Designing a minibinder against an AlpA family phage regulatory protein

The target, an AlpA family protein from Betaproteobacteria: MHKQIANRGVRAKEGATILGCGQSTFWRYNSTRPDFPRPRSLSARMTVWDADELIAWRDSQIRAPRRS

The starting 93-residue minibinder: SEKRRLLEEKARALEELAKRLERALAEAGSDPEHRRAIRQAIDAARRYSSSIEIFLEEVEPEEFEDLAADMVPFLSRVIPELRERLRRLQAAQ

Computed backbone of the complex, before any changes:
């Protein structure tokens, strides 16, 4: 039996593409935004973000009221 | 490289700031707004430090110089801001 895991882990470069931003902006979000999805370490040199969480975060930013 | 060493230095500085802020929290009185301000500063310092460490570990060598060139000036601004927050929070105790 094979249970499908819906979540897909992406590294920073693909994560930036999902958000529609440059990679430097992706790293700034990761460091400065408390609500930004936290990455998971799959191994010592493989850190990934959940693609569905990034999409949800992106969509929540688009709908957010403009702040002054 | 020079930017790698600079980023490592900044991550260490942020970890030291977080430790100093933890000590300030342990010595703080019971004012909830003061304690919240210290906790928020701790969270910010640790978030920056963690992001630098992940960046240093994960960024491909051919992309490193350009991406680090953007990160270094940004971090050069936020570390002094956190140090000033620590000074003011300690002075309020």
């Amino acid at each position: 039996m094979h249970k499908q895991i819906a979540n897909r882990g992406v590294r920073a470069k693909e994560g930036a593409t999902i958000l529609g931003c440059g990679q430097s902006t992706f790293w700034r979000y990761n460091s400065t935004r408390p609500d930004f999805p936290r990455p998971r370490s799959l191994s010592a040199r493989m850190t990934v973000w959940d693609a569905d969480e990034l999409i949800a975060w992106r969509d929540s930013q688009i709908r957010a009221p403009r702040r002054s | 490289s020079e930017k790698r060493r600079l980023l490592e230095e900044k991550a260490r500085a942020l970890e030291e700031l977080a430790k100093r802020l933890e000590r300030a929290l342990a010595e703080a009185g019971s004012d909830p707004e003061h304690r919240r301000a210290i906790r928020q500063a701790i969270d910010a310092a640790r978030r920056y430090s963690s992001s630098i460490e992940i960046f240093l570990e994960e960024v491909e060598p051919e992309e490193f110089e350009d991406l680090a060139a953007d990160m270094v000036p940004f971090l050069s601004r936020v570390i002094p801001e956190l140090r000033e927050r620590l000074r003011r929070l300690q002075a309020a105790q």

The target site centres on a helical face carrying Ser24, Trp27, Asn30 and Ser31, with Thr47 on a nearby strand and arginine-rich loops around it. The binder meets it with its second and third helices. All structures and binding outcomes here are computed, not measured. Each mutant builds on the running best, initially the starting design.

The first mutant combines serine 51 to glutamate and aspartate 70 to glutamate, and there is reason to expect far weaker binding. Binder Ser51 and Asp70 originally hydrogen bond to target Asn30 and Ser24, respectively. Longer side chains may not fit, but the mutant has no reliable docked structure to check.

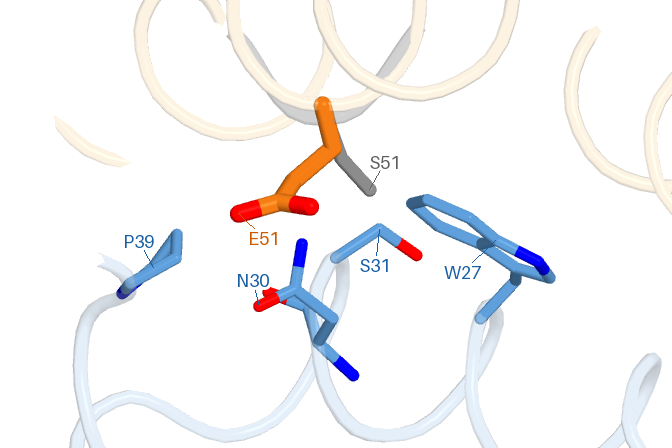
Serine 51 to glutamate overlaid on the earlier pose, with the old side chain gray, the new one orange and target Trp27, Asn30 and Ser31 blue. Each close-up shows one of several predicted models, with close polar atoms joined by dashes; the text follows the consensus of the predictions, so the two can differ.

Bearing glutamate 57 to arginine and aspartate 66 to arginine, the binder is predicted to bind more strongly. Position 57 still rests against target Arg45, and now hydrogen bonds to it through the backbone and also to target Thr47. Position 66 has no lasting contact either way, so Arg57 is the likelier contributor, though it isn't tested alone. Both edits carry forward.

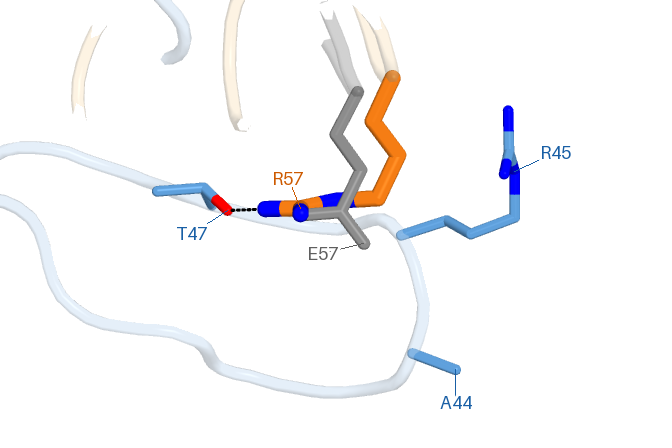
Glutamate 57 to arginine, beside target Ala44, Arg45 and Thr47.

As long as isoleucine 54 to leucine is included, the binder is expected to underperform the running best. Leucine keeps target Trp27 and Thr47 and adds Pro39 and Trp49, but binder Glu58 trades its packing on target Arg45 and Met46 for Trp27. The different branching may unsettle that neighbour.

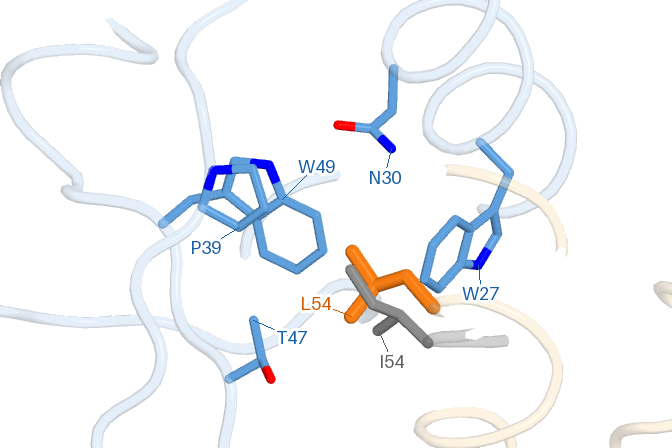
Isoleucine 54 to leucine, among target Trp27, Pro39, Thr47 and Trp49.

Binding-wise, the mutant with isoleucine 54 to serine, phenylalanine 55 to tyrosine and glutamate 58 to proline is modelled as severely impaired. It can't be placed with confidence. Serine probably gives up hydrophobic contact with target Trp27, while proline removes the side chain that bonds to target Thr47 and may distort the helix.

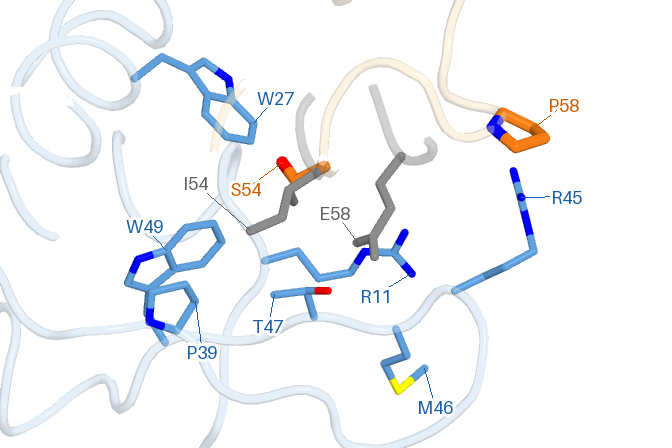
Glutamate 58 to proline and isoleucine 54 to serine, overlaid on the earlier pose near target Trp27, Arg45 and Thr47.

With aspartate 43 to lysine and isoleucine 54 to leucine in place, predicted binding is far weaker than for the running best. Binder Glu58 again loses packing, and Asp43's salt bridge to target Arg38 disappears. Since the leucine alone costs less, the charge reversal probably adds to the damage.

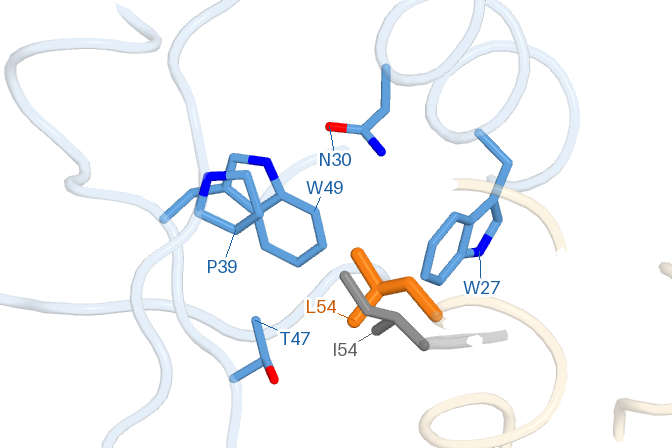
Isoleucine 54 to leucine, with target Trp27, Thr47 and Trp49.

Serine 51 to tyrosine comes out as a large predicted impairment. The serine sits against target Ser31 while bonding to Asn30, likely leaving no room for a ring. No dependable bound arrangement emerges.

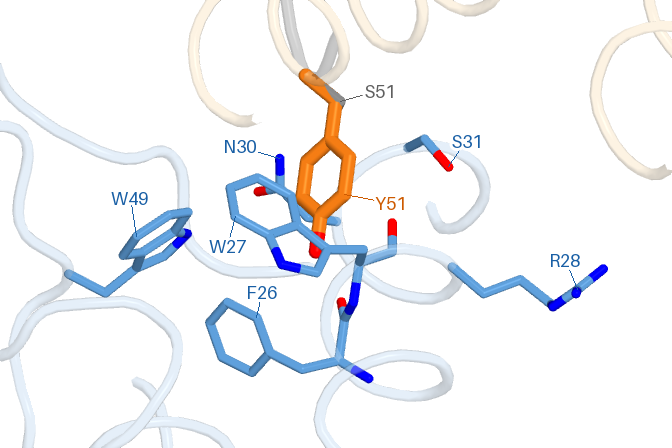
Serine 51 to tyrosine, overlaid on the earlier pose near target Trp27, Asn30 and Ser31.

There is reason to expect that phenylalanine 55 to tyrosine with phenylalanine 74 to histidine makes binding much weaker. Tyrosine still meets target Trp27, but binder Val59 no longer does. Histidine keeps target Arg28 and loses Thr32. Both edits add polarity where hydrophobic packing seems preferred.

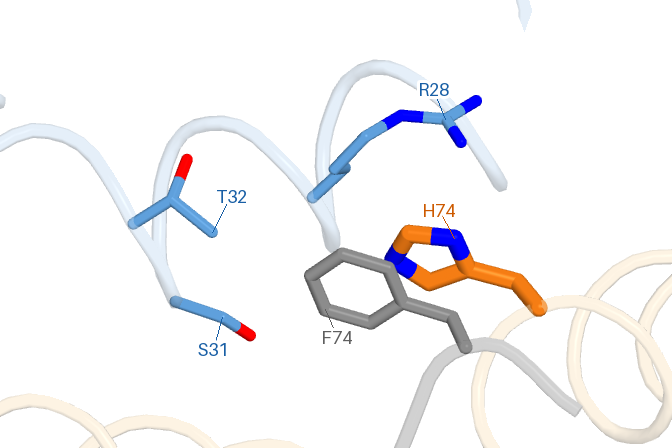
Phenylalanine 74 to histidine, near target Arg28, Ser31 and Thr32.

Bearing arginine 47 to glutamate, phenylalanine 55 to valine and arginine 57 to glutamate, the binder is computed to bind far less strongly. Previously, binder Arg47 lies along target Ser31, Arg33 and Pro34, the phenylalanine covers target Trp27, and binder Arg57 bonds to target Arg45 and Thr47. With all three changed and no trustworthy complex, the blame can't be divided.

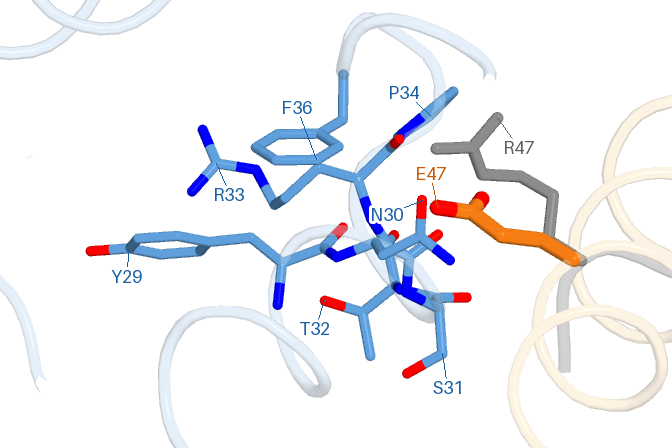
Arginine 47 to glutamate, overlaid on the earlier pose near target Ser31, Arg33 and Pro34.

As long as phenylalanine 55 to glutamate and phenylalanine 74 to isoleucine are included, the binder is expected to fall far behind the running best. Glutamate only grazes target Trp27, and isoleucine loses target Thr32 and scarcely reaches Arg28. Binder Glu63 also loses its bond to target Gln23. Poorer packing is the likely cause.

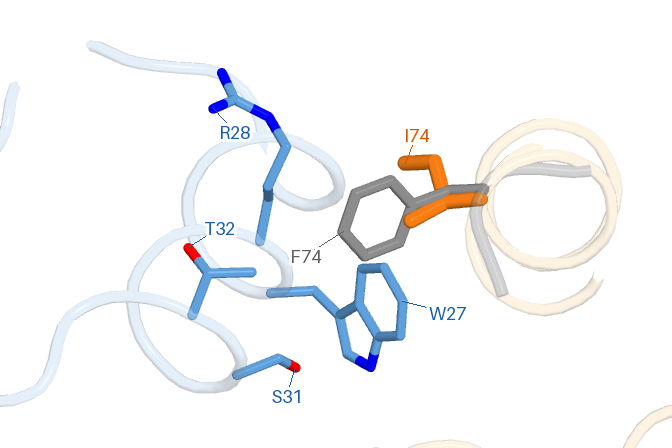
Phenylalanine 74 to isoleucine, near target Trp27, Arg28 and Thr32.

In binding terms, glutamate 58 to arginine plus aspartate 70 to leucine is predicted to be badly impaired. The original acids hydrogen bond to target Thr47 and Ser24, respectively. No clear binding mode remains, plausibly because leucine's side chain can't hydrogen bond and arginine faces the positive target Arg11 and Arg45.

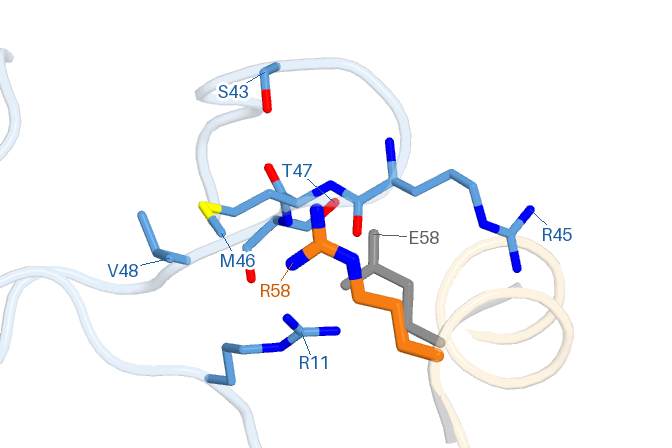
Glutamate 58 to arginine, overlaid on the earlier pose near target Arg11, Arg45 and Thr47.

With serine 51 to isoleucine in place, modelled binding is far weaker than for the running best. Its placement is uncertain, but isoleucine lacks the hydroxyl that bonds to target Asn30 and, like glutamate and tyrosine, is probably too bulky here.

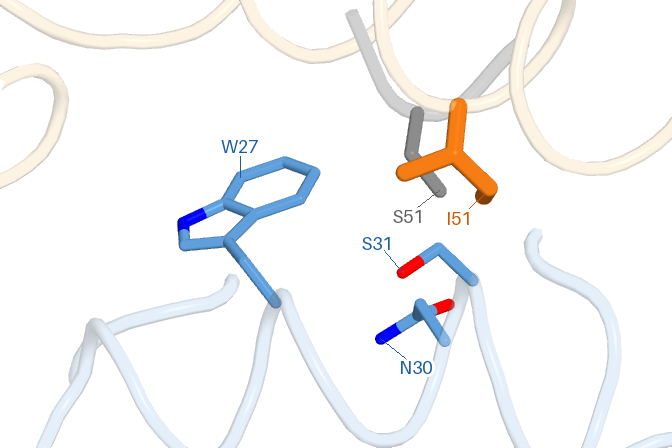
Serine 51 to isoleucine, beside target Trp27, Asn30 and Ser31.

Phenylalanine 74 to leucine comes out as a predicted improvement and carries forward. Leucine preserves the packing against target Arg28 and Thr32 that histidine and isoleucine partly lose. Binder Ser51 gains a hydrogen bond to target Ser31, and binder Arg77 no longer sits near the like-charged target Arg28. Leucine's shape may let the helices settle better.

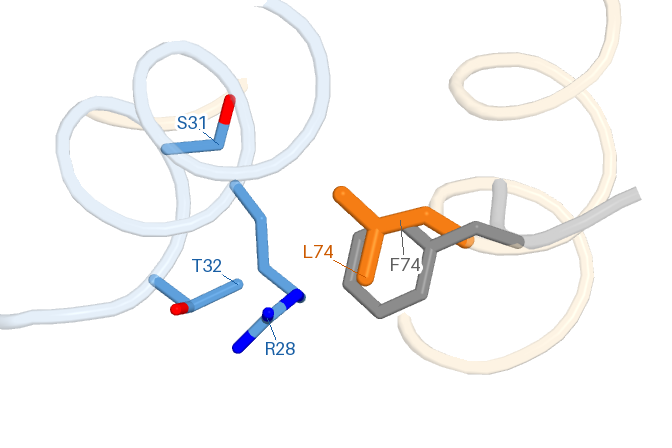
Phenylalanine 74 to leucine, near target Arg28, Ser31 and Thr32.

For phenylalanine 55 to tyrosine, glutamate 58 to aspartate and aspartate 70 to leucine together, there is reason to expect much weaker binding. Binder Glu58 reaches target Arg11 for a salt bridge and Thr47 for hydrogen bonds, and aspartate may fall short. Contacts with target Trp27 and Ser24 could suffer too, but the structure is too uncertain to tell.

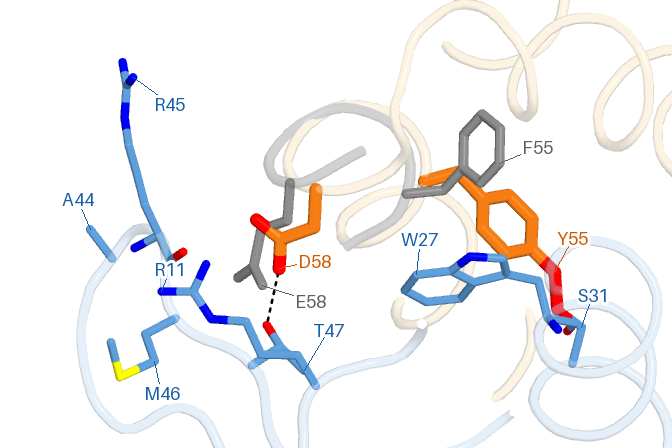
Glutamate 58 to aspartate and phenylalanine 55 to tyrosine, with target Arg11, Trp27 and Thr47.

Bearing glutamate 63 to lysine and arginine 66 to threonine, the binder is predicted to bind less strongly. Position 63 loses its hydrogen bond to target Gln23, position 66 loses a glancing touch there, and binder Met71 leaves target Trp27. Lysine may also be unwelcome near target Lys13.

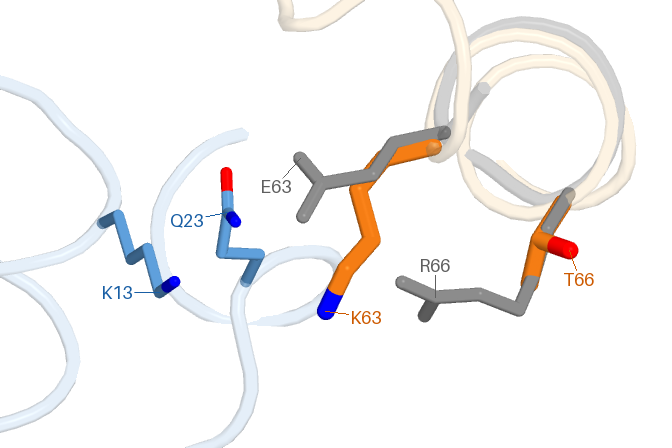
Glutamate 63 to lysine and arginine 66 to threonine, near target Lys13 and Gln23.

As long as tyrosine 48 to arginine, serine 51 to aspartate and glutamate 58 to aspartate are included, the binder is expected to trail the running best badly. No convincing complex forms in the model. The first two edits put charges where neutral residues meet target Ser31, and the third shortens the reach to target Thr47, so any could contribute.

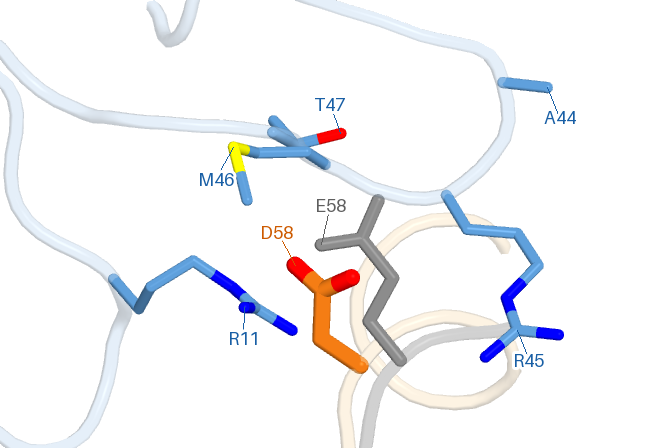
Glutamate 58 to aspartate, overlaid on the earlier pose near target Arg11, Arg45 and Thr47.

Binding-wise, the aspartate 70 to glutamate mutant is computed to be impaired. It still touches target Ser24 but loses the hydrogen bond, while binder Arg57 and Met71 lose packing on target Arg45 and Trp27, respectively. The charge is unchanged, so length is the likely problem.

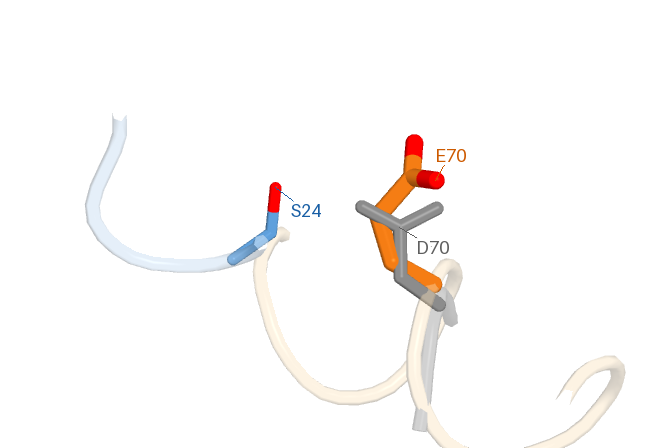
Aspartate 70 to glutamate, beside target Ser24.

With lysine 19 to arginine, tyrosine 48 to alanine and serine 49 to alanine in place, predicted binding is stronger than for the running best, and all three are kept. Positions 19 and 49 have no stable target contact before or after. Tyrosine lies against target Ser31 and Thr32, whereas alanine just brushes Ser31. Yet binder Arg47 gains a hydrogen bond to the backbone of target Asn30, and both it and binder Ser51 now press against that residue. Removing the ring may allow a closer approach, though no mutant isolates this.

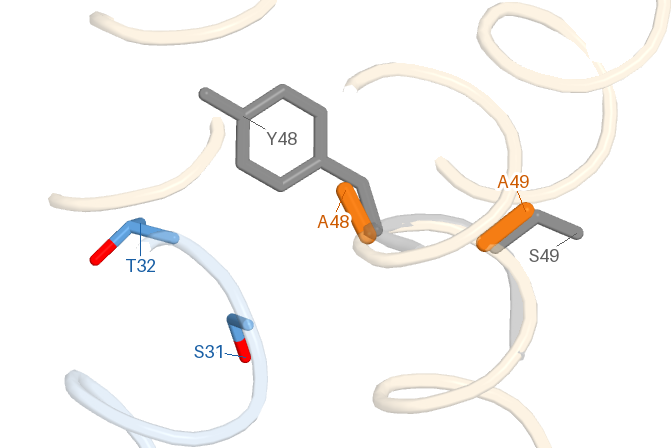
Tyrosine 48 to alanine and serine 49 to alanine, near target Ser31 and Thr32.

That mutant is the overall best, predicted to bind far better than the start. It carries Arg19, Ala48, Ala49, Arg57, Arg66 and Leu74.

Its sequence: SEKRRLLEEKARALEELARRLERALAEAGSDPEHRRAIRQAIDAARRAASSIEIFLREVEPEEFERLAADMVPLLSRVIPELRERLRRLQAAQ

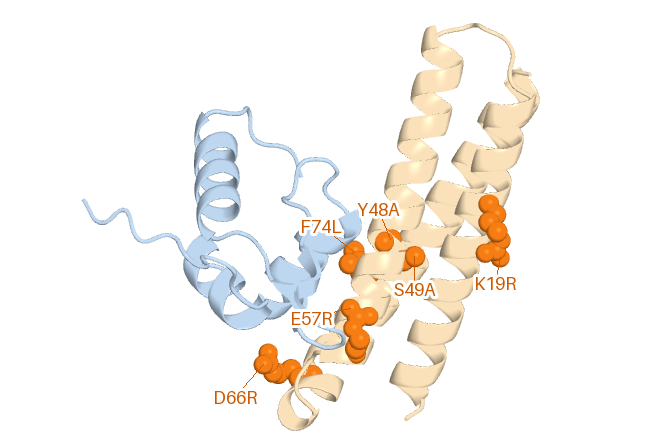
The final complex, with the target pale blue, the binder pale orange and side chains that differ from the start as orange spheres.

The predictions favor a hydrophobic cover for target Trp27, built from binder Ile54, Phe55, Val59 and Met71, with leucine at 74 against target Arg28 and Thr32. Around it they favor polar side chains of the proper length: a small serine at 51 for target Asn30 and Ser31, arginine at 57 and glutamate at 58 for target Thr47, and aspartate at 70 for target Ser24. Acids at 43 and 63 suit target Arg38 and Lys13, and arginine at 47 bonds to the target backbone at Asn30, Arg33 and Phe36. They argue against bulk at 51, leucine at 54 and glutamate at 70. On the evidence of combined edits only, also avoid polar replacements at 55 or 74, a shorter acid at 58, and charge reversals at 43, 58 or 63.